The target was the T9SS type A sorting domain-containing protein of a Marinimicrobia bacterium.

Target sequence: MITRQSDHYNYPLNILVGSPDYVLAKTEELIAQLPESFTLGQNYPNPFNPETNIPFTVALPSYVQISIYNLLGQKVVNLESRWFDMGQYNVRWNGKDAQGNQLSTGVYIYSLESPEFRKAKKLILVK

Starting nanobody, numbered sequentially along the chain: EVQLVESGGGLVQPGGSLRLSCAASGFTVSKYIIAWFRQAPGKEREGVSGIWNGIDLEYYADSVKGRFTISSDNAKNTVYLQMNSLRPEDTAVYYCARGRPDSFGFSSPSLFDYWGKGTLVTVSS

Predicted starting complex, target first:
Amino acid sequence: MITRQSDHYNYPLNILVGSPDYVLAKTEELIAQLPESFTLGQNYPNPFNPETNIPFTVALPSYVQISIYNLLGQKVVNLESRWFDMGQYNVRWNGKDAQGNQLSTGVYIYSLESPEFRKAKKLILVK
Amino acid sequence: EVQLVESGGGLVQPGGSLRLSCAASGFTVSKYIIAWFRQAPGKEREGVSGIWNGIDLEYYADSVKGRFTISSDNAKNTVYLQMNSLRPEDTAVYYCARGRPDSFGFSSPSLFDYWGKGTLVTVSS
Repeated sequence: MITRQSDHYNYPLNILVGSPDYVLAKTEELIAQLPESFTLGQNYPNPFNPETNIPFTVALPSYVQISIYNLLGQKVVNLESRWFDMGQYNVRWNGKDAQGNQLSTGVYIYSLESPEFRKAKKLILVK
Repeated sequence: EVQLVESGGGLVQPGGSLRLSCAASGFTVSKYIIAWFRQAPGKEREGVSGIWNGIDLEYYADSVKGRFTISSDNAKNTVYLQMNSLRPEDTAVYYCARGRPDSFGFSSPSLFDYWGKGTLVTVSS
């Protein structure tokens, strides 16, 4: 069983301390790193065995779901279902459904769904 | 208004071929999942094939894989189903359907919001 873990690049601006010049310079650096739009990236590796990474970006604090569907339209697993701050993220998937069962070799659909943004792409699981 | 009009059905001998057309109006086919379903007498409507140009994905049910080919002509706003090596069990009314904007799949009728009236395909000697 693989415990999923998100990577993200969120820099909380409200904890910066230092001289005014340092805070301004660091604040400008952090703002330049924030994503300008939501994105759903191509998973890598693709095809994959046994794990893949799904990169995505969040442009506004939002409730985000990252889900996997089979081609019949059935959701086979939620990889993320929570609030995300603005940032860049990466979620890992091990090719297993919500019950921990290994899915078959084939094409699946992965999605990012939020009130502001909705996108899907395909991935290829091989054994 | 959104419309889907199927054509190309008919009577054909086993092993024969037919090409079904789904002419769409009121929307752009390349922006939606478009799928073919079929319903034989006494059976539930089942997914046959679908195309999702937005992510370059085509779907085929196991029963038709290798025999049927889905394609689109975006300039004509039309989706085609080429059916080869037809069998008596392919006899059904074939429907073209448009996927709901918020759904991701090819085979469940509940994922589709607009349907054509269907075209009858009969495979018989």

All structures and outcomes here were predicted by computer, and none was tested experimentally.

The variant with methionine in place of the binder's Tyr59 and glutamate in place of its Asp102 was predicted to lose much of its affinity. Tyr59, in CDR2, had rested on the target's loop residues Leu71 and Leu72, and Asp102, in CDR3, on the target's Arg118. The variant could not be placed reliably, and either the missing ring or the longer acid might have been responsible.

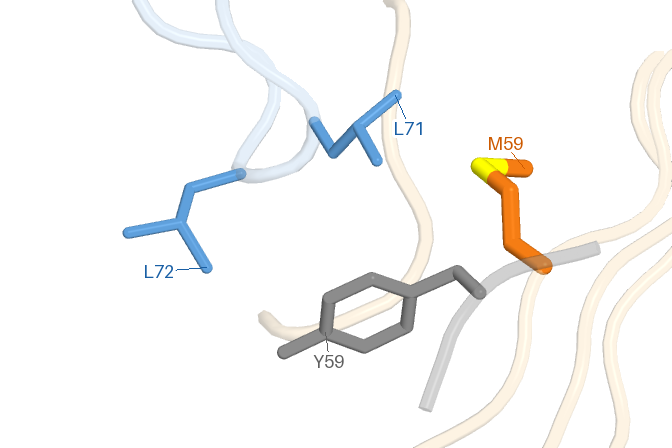
Methionine in place of Tyr59 near target Leu71 and Leu72, with the old side chain gray, the new one orange and target residues blue. Each close-up shows one of several predicted models, with close polar atoms joined by dashes; the text goes by what most predictions agree on, which may be fewer bonds.

Methionine in place of Trp52 with serine in place of Phe104 was judged far worse in predicted binding than the incumbent, still the starting design. Trp52 had covered the target's Ile109 and Ala120, while Phe104 had spread across its Tyr69, Ile109, Ser111, Glu113, Arg118 and Ala120. No dependable complex emerged, plausibly because so much hydrophobic surface was removed at once.

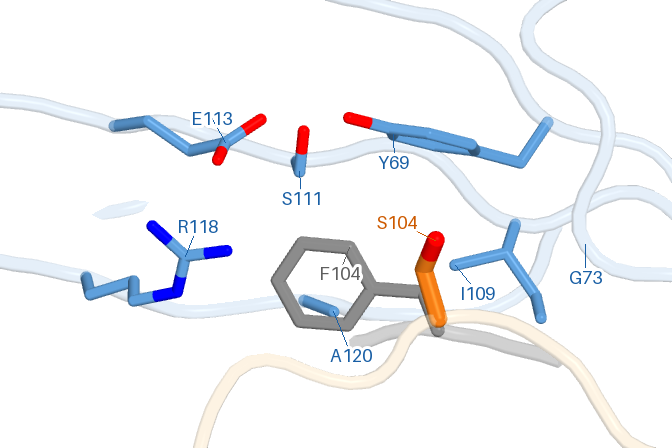
Serine in place of Phe104, overlaid on the earlier pose near target Tyr69, Ile109 and Arg118.

With only valine in place of Phe104, computed affinity came out far behind the incumbent's. Valine is nonpolar but has much less reach than phenylalanine, and the binding mode became uncertain. In this background, the ring's broad contact seemed necessary.

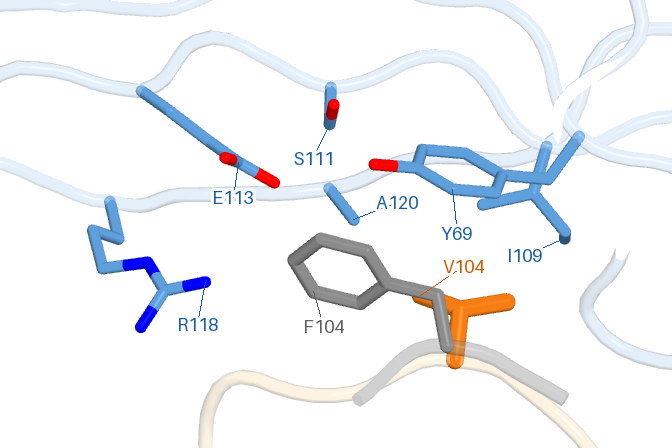
Valine in place of Phe104 near target Tyr69, Ile109 and Ala120.

The binder bearing lysine in place of Gly105 and isoleucine in place of Ser107 was expected to stick far less well. Gly105 had only grazed the target's Leu71, Leu72 and Gly73, and Ser107 had leaned on Leu72. Larger side chains may have crowded this loop, though no reliable structure was available to show it.

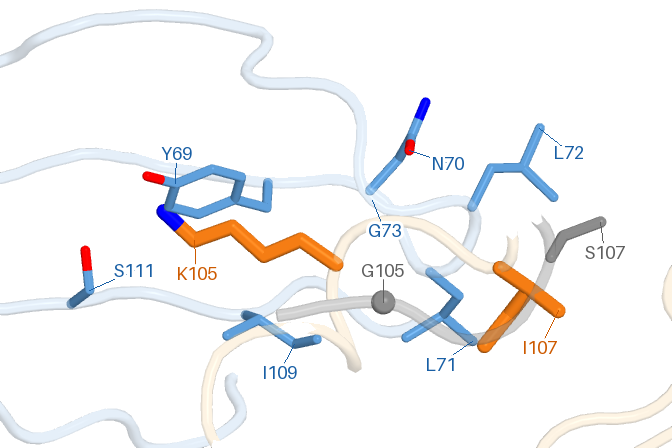
Lysine in place of Gly105 and isoleucine in place of Ser107, overlaid on the earlier pose near target Leu71, Leu72 and Gly73.

Histidine in place of Gly105 with phenylalanine in place of Leu111 brought a large predicted loss of affinity. The binder's Leu111 had merely brushed the target's Leu72 and Gly73, yet the pose was again unresolved. Glycine permits backbone shapes that other residues resist, so CDR3 may have needed it, but neither replacement of Gly105 came alone.

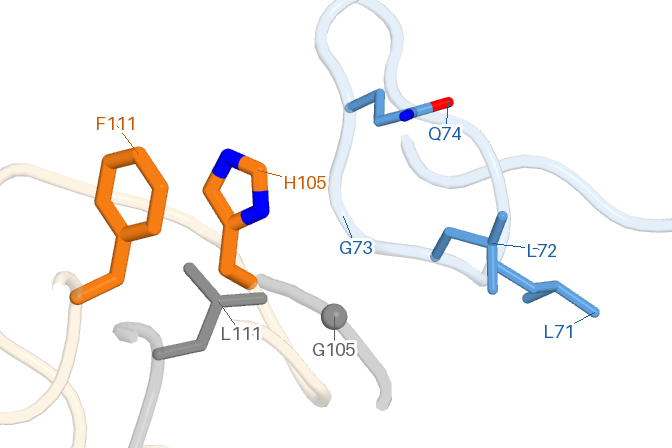
Histidine in place of Gly105 and phenylalanine in place of Leu111 near target Leu71 through Gln74.

Glutamine in place of Ile55 was judged worse than the incumbent in modelled binding. Like isoleucine, it lay against the target's Lys121, and it added a backbone hydrogen bond with Lys122. However, the binder's Leu57 lost the target's Ile109, and Phe104 lost Arg118. The new bond apparently did not repay the packing surrendered elsewhere.

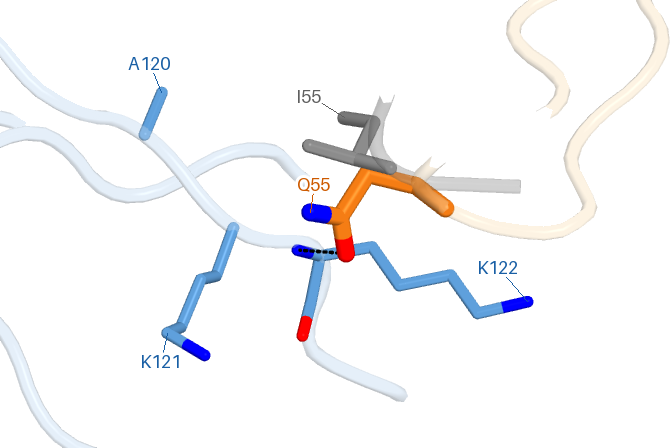
Glutamine in place of Ile55 near target Ala120, Lys121 and Lys122.

Predicted affinity with valine in place of Phe106 came out far behind. Phe106 had both packed against the target's Leu71 and hydrogen-bonded to it, backbone to backbone. Valine could in principle make the same bond, so the absence of a convincing complex suggested that the ring helped hold this stretch of CDR3 in position.

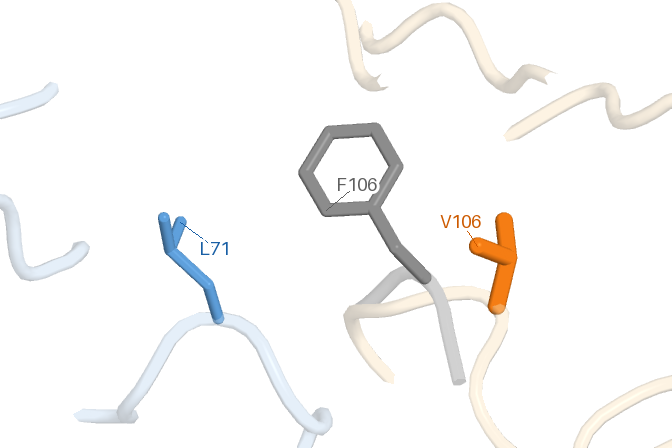
Valine in place of Phe106 beside target Leu71.

The binder carrying glutamate in place of Phe104 and alanine in place of Ser107 was predicted to hold on far more weakly, and it found no settled pose. Position 107 had touched the target's Leu72. At 104, a charge replaced a ring that had lain over the target's Tyr69 and Ile109 and near its acidic Glu113, probably a poor match.

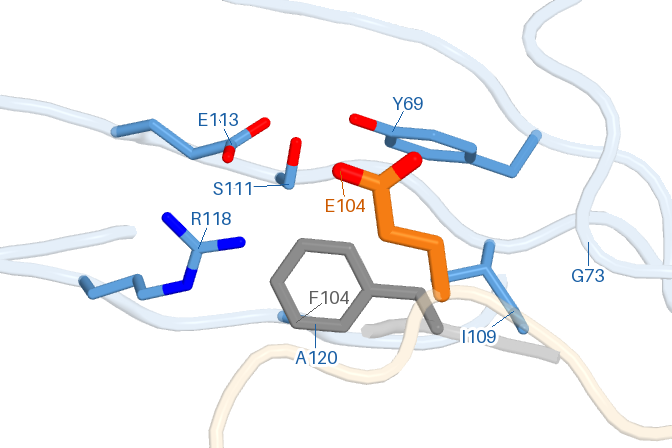
Glutamate in place of Phe104, overlaid on the earlier pose near target Tyr69, Ile109 and Glu113.

The variant with arginine in place of Pro101 and aspartate in place of Ser107 was expected to lose affinity. Position 101 still only skimmed the target's Arg118, and 107 still met Leu72, so the contacts did not explain the loss. Losing proline's rigidity or setting a charge beside leucine could each have cost something.

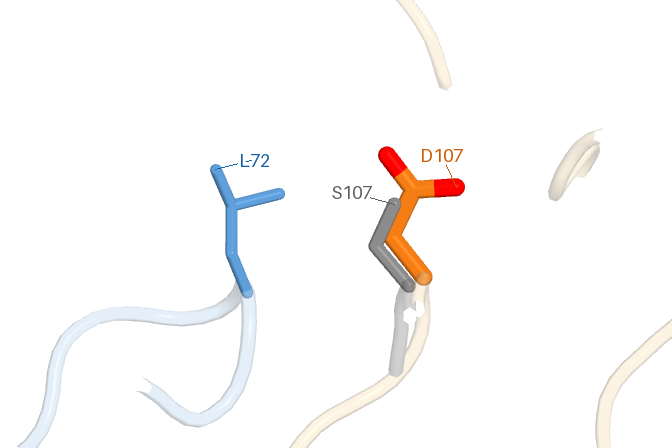
Aspartate in place of Ser107 beside target Leu72.

Valine in place of both Ile55 and Ser108 was rated far worse in computed binding. Ile55 had packed on the target's Lys121, while Ser108 had scarcely reached Leu72. These modest contacts did not account for the loss of a credible pose, and the mutations could not be separated.

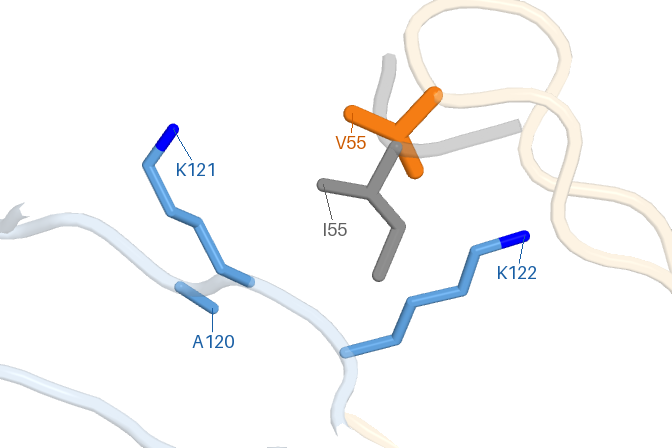
Valine in place of Ile55, overlaid on the earlier pose near target Ala120, Lys121 and Lys122.

With alanine in place of Ser107, predicted affinity came out ahead, and this variant became the incumbent. Alanine packed on the target's Leu72 just as serine had. Dropping the hydroxyl probably suited that greasy neighbor without adding bulk. The result also pointed to Glu104 as the liability in the earlier variant containing Ala107.

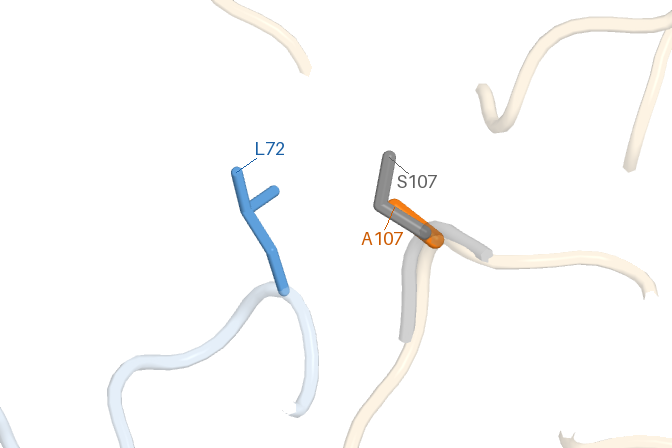
Alanine in place of Ser107 beside target Leu72.

The binder that added valine in place of Phe104 and leucine in place of Ser108 was predicted to stick better than the incumbent, and both mutations were carried forward with Ala107. In the incumbent, Phe104 had touched the target's Tyr69, Ser111, Glu113, Arg118 and Ala120, whereas valine settled on just Tyr69 and Ile109. Leu108 packed on the target's Gly73 and Gln74, where serine had only grazed Leu72. The binder's Phe106 and Ala107 gained backbone hydrogen bonds to the backbone of Leu72, and Asp102 regained packing on Arg118.

Valine at 104 had fared badly in the starting design, so its effect evidently depended on its neighbors. CDR3 may have reseated against the target loop, making the large ring dispensable, but neither mutation could be credited alone.

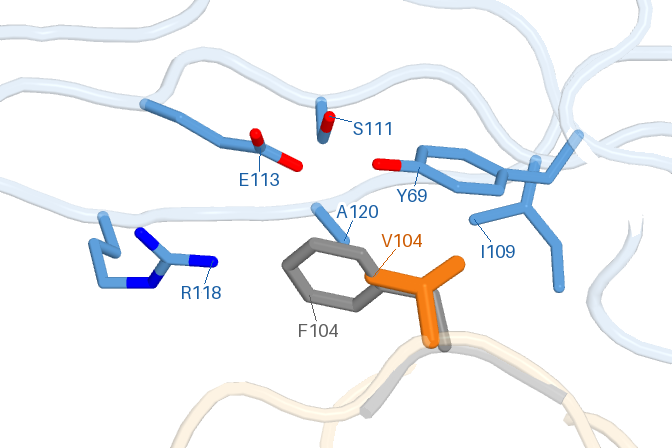
Valine in place of Phe104 near target Tyr69, Ile109 and Arg118.

The variant with valine in place of Leu108 and glycine in place of Leu111 lost predicted affinity against this new incumbent. Val108 kept the target's Gly73 and made a backbone hydrogen bond with Leu72, but no longer packed on Gln74. Gly111 made no lasting contact. Shorter reach at 108 or a looser CDR3 could have explained the drop.

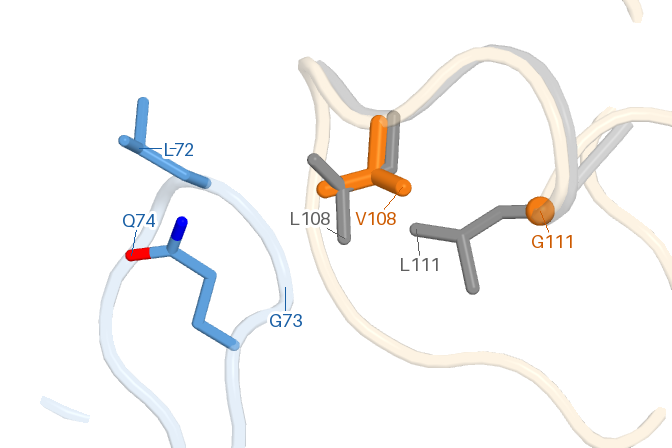
Valine in place of Leu108 and glycine in place of Leu111 near target Leu72, Gly73 and Gln74.

Glutamate in place of Asp56 with aspartate in place of Phe106 was judged far worse in predicted binding, with no trustworthy pose. Asp56 had made a backbone hydrogen bond with the target's Lys122. Phe106 had bonded to the backbones of Leu71 and Leu72 while packing on Leu71. A charge against that leucine seemed the likelier problem, although the longer acid at 56 could have contributed.

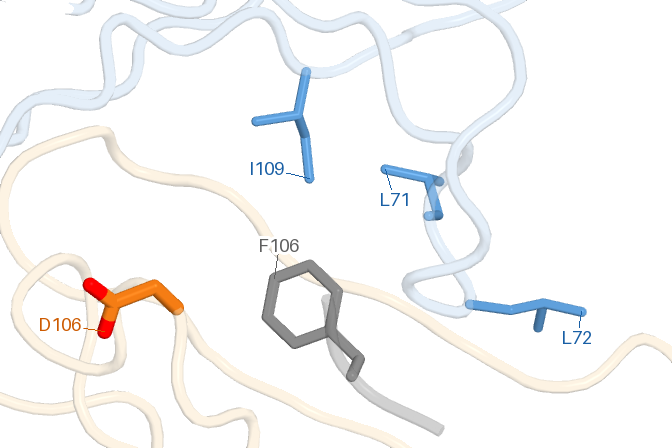
Aspartate in place of Phe106, overlaid on the earlier pose near target Leu71, Leu72 and Ile109.

With lysine in place of Leu108 and isoleucine in place of Leu111, modelled affinity came out far behind. Lys108 retained the target's Gly73 and Gln74 and gained a backbone bond to Leu72, but Phe106 lost its own bond to Leu72, and Ile111 made no steady contact. Such small changes did not fully explain so large a fall; desolvating lysine's charge was one possible cost.

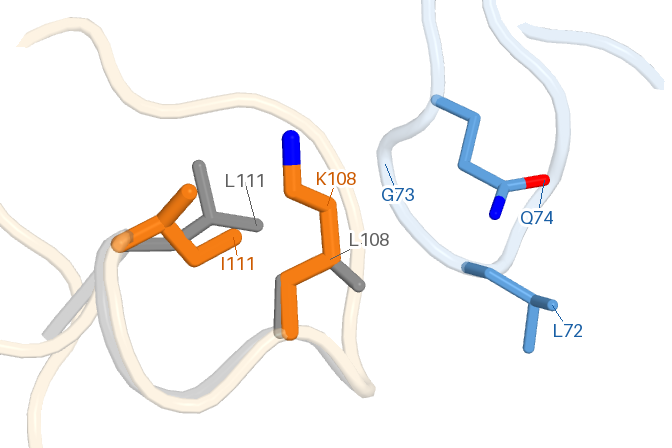
Lysine in place of Leu108 and isoleucine in place of Leu111 near target Leu72, Gly73 and Gln74.

The binder bearing phenylalanine in place of Leu108 was expected to stick far less well. The ring packed on the target's Leu72 instead of Gly73 and Gln74, and the binder's Leu57 lost the target's Val107. Hydrophobicity alone was apparently insufficient here, and leucine's size and shape seemed to matter.

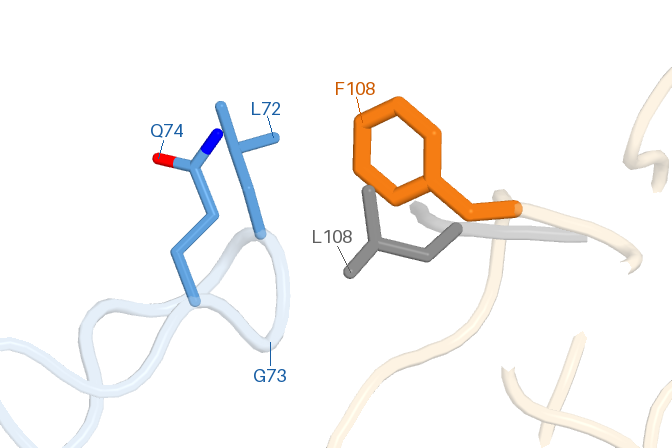
Phenylalanine in place of Leu108 near target Leu72, Gly73 and Gln74.

The variant with lysine in place of Val104 was predicted to lose a great deal of affinity. Valine had nestled against the target's Tyr69 and Ile109, and with lysine no convincing complex formed. This largely nonpolar patch seemed to accept a positive charge no better than a negative one.

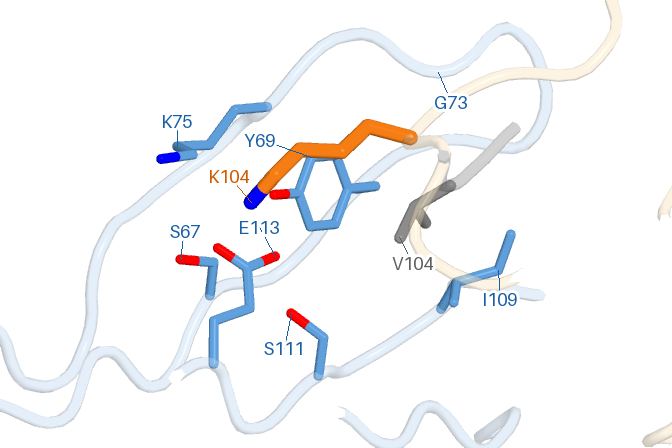
Lysine in place of Val104, overlaid on the earlier pose near target Tyr69, Ile109 and Glu113.

The best design overall therefore carried Val104, Ala107 and Leu108. Its predicted binding was far better than the starting design's, and its interface was modelled with confidence.

Its sequence was: EVQLVESGGGLVQPGGSLRLSCAASGFTVSKYIIAWFRQAPGKEREGVSGIWNGIDLEYYADSVKGRFTISSDNAKNTVYLQMNSLRPEDTAVYYCARGRPDSVGFALPSLFDYWGKGTLVTVSS

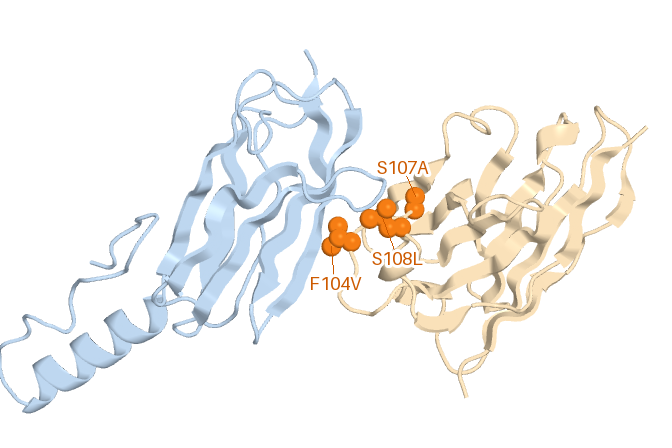
The whole final complex, with the target pale blue, the binder pale orange and side chains that differ from the start as orange spheres.

The predictions favored a CDR3 that paired backbones with the target's Leu71 and Leu72 and presented closely fitted nonpolar side chains. That meant phenylalanine at binder position 106 against Leu71, a small alanine at 107 against Leu72, and leucine at 108 over Gly73 and Gln74. Position 104 needed a hydrophobic residue facing the target's Tyr69 and Ile109, with valine succeeding only alongside Ala107 and Leu108. Asp102 stayed against the target's Arg118.

CDR2 supplied the rest, with Trp52 on the target's Ile109 and Ala120, Ile55 on Lys121, Asp56 bonded to Lys122, Leu57 on Leu71, Val107, Ile109 and Lys122, and Tyr59 on Leu71 and Leu72. Of these binder positions, only 55 was tested alone.

The predictions disfavored lysine at 104, valine at 106, phenylalanine at 108 and glutamine at 55. Less certainly, since the evidence came from paired mutations, they argued against acids at 104, 106 and 107, lysine at 108 and replacing Gly105. An added hydrogen bond did not by itself mean better predicted binding, particularly when packing was lost with it.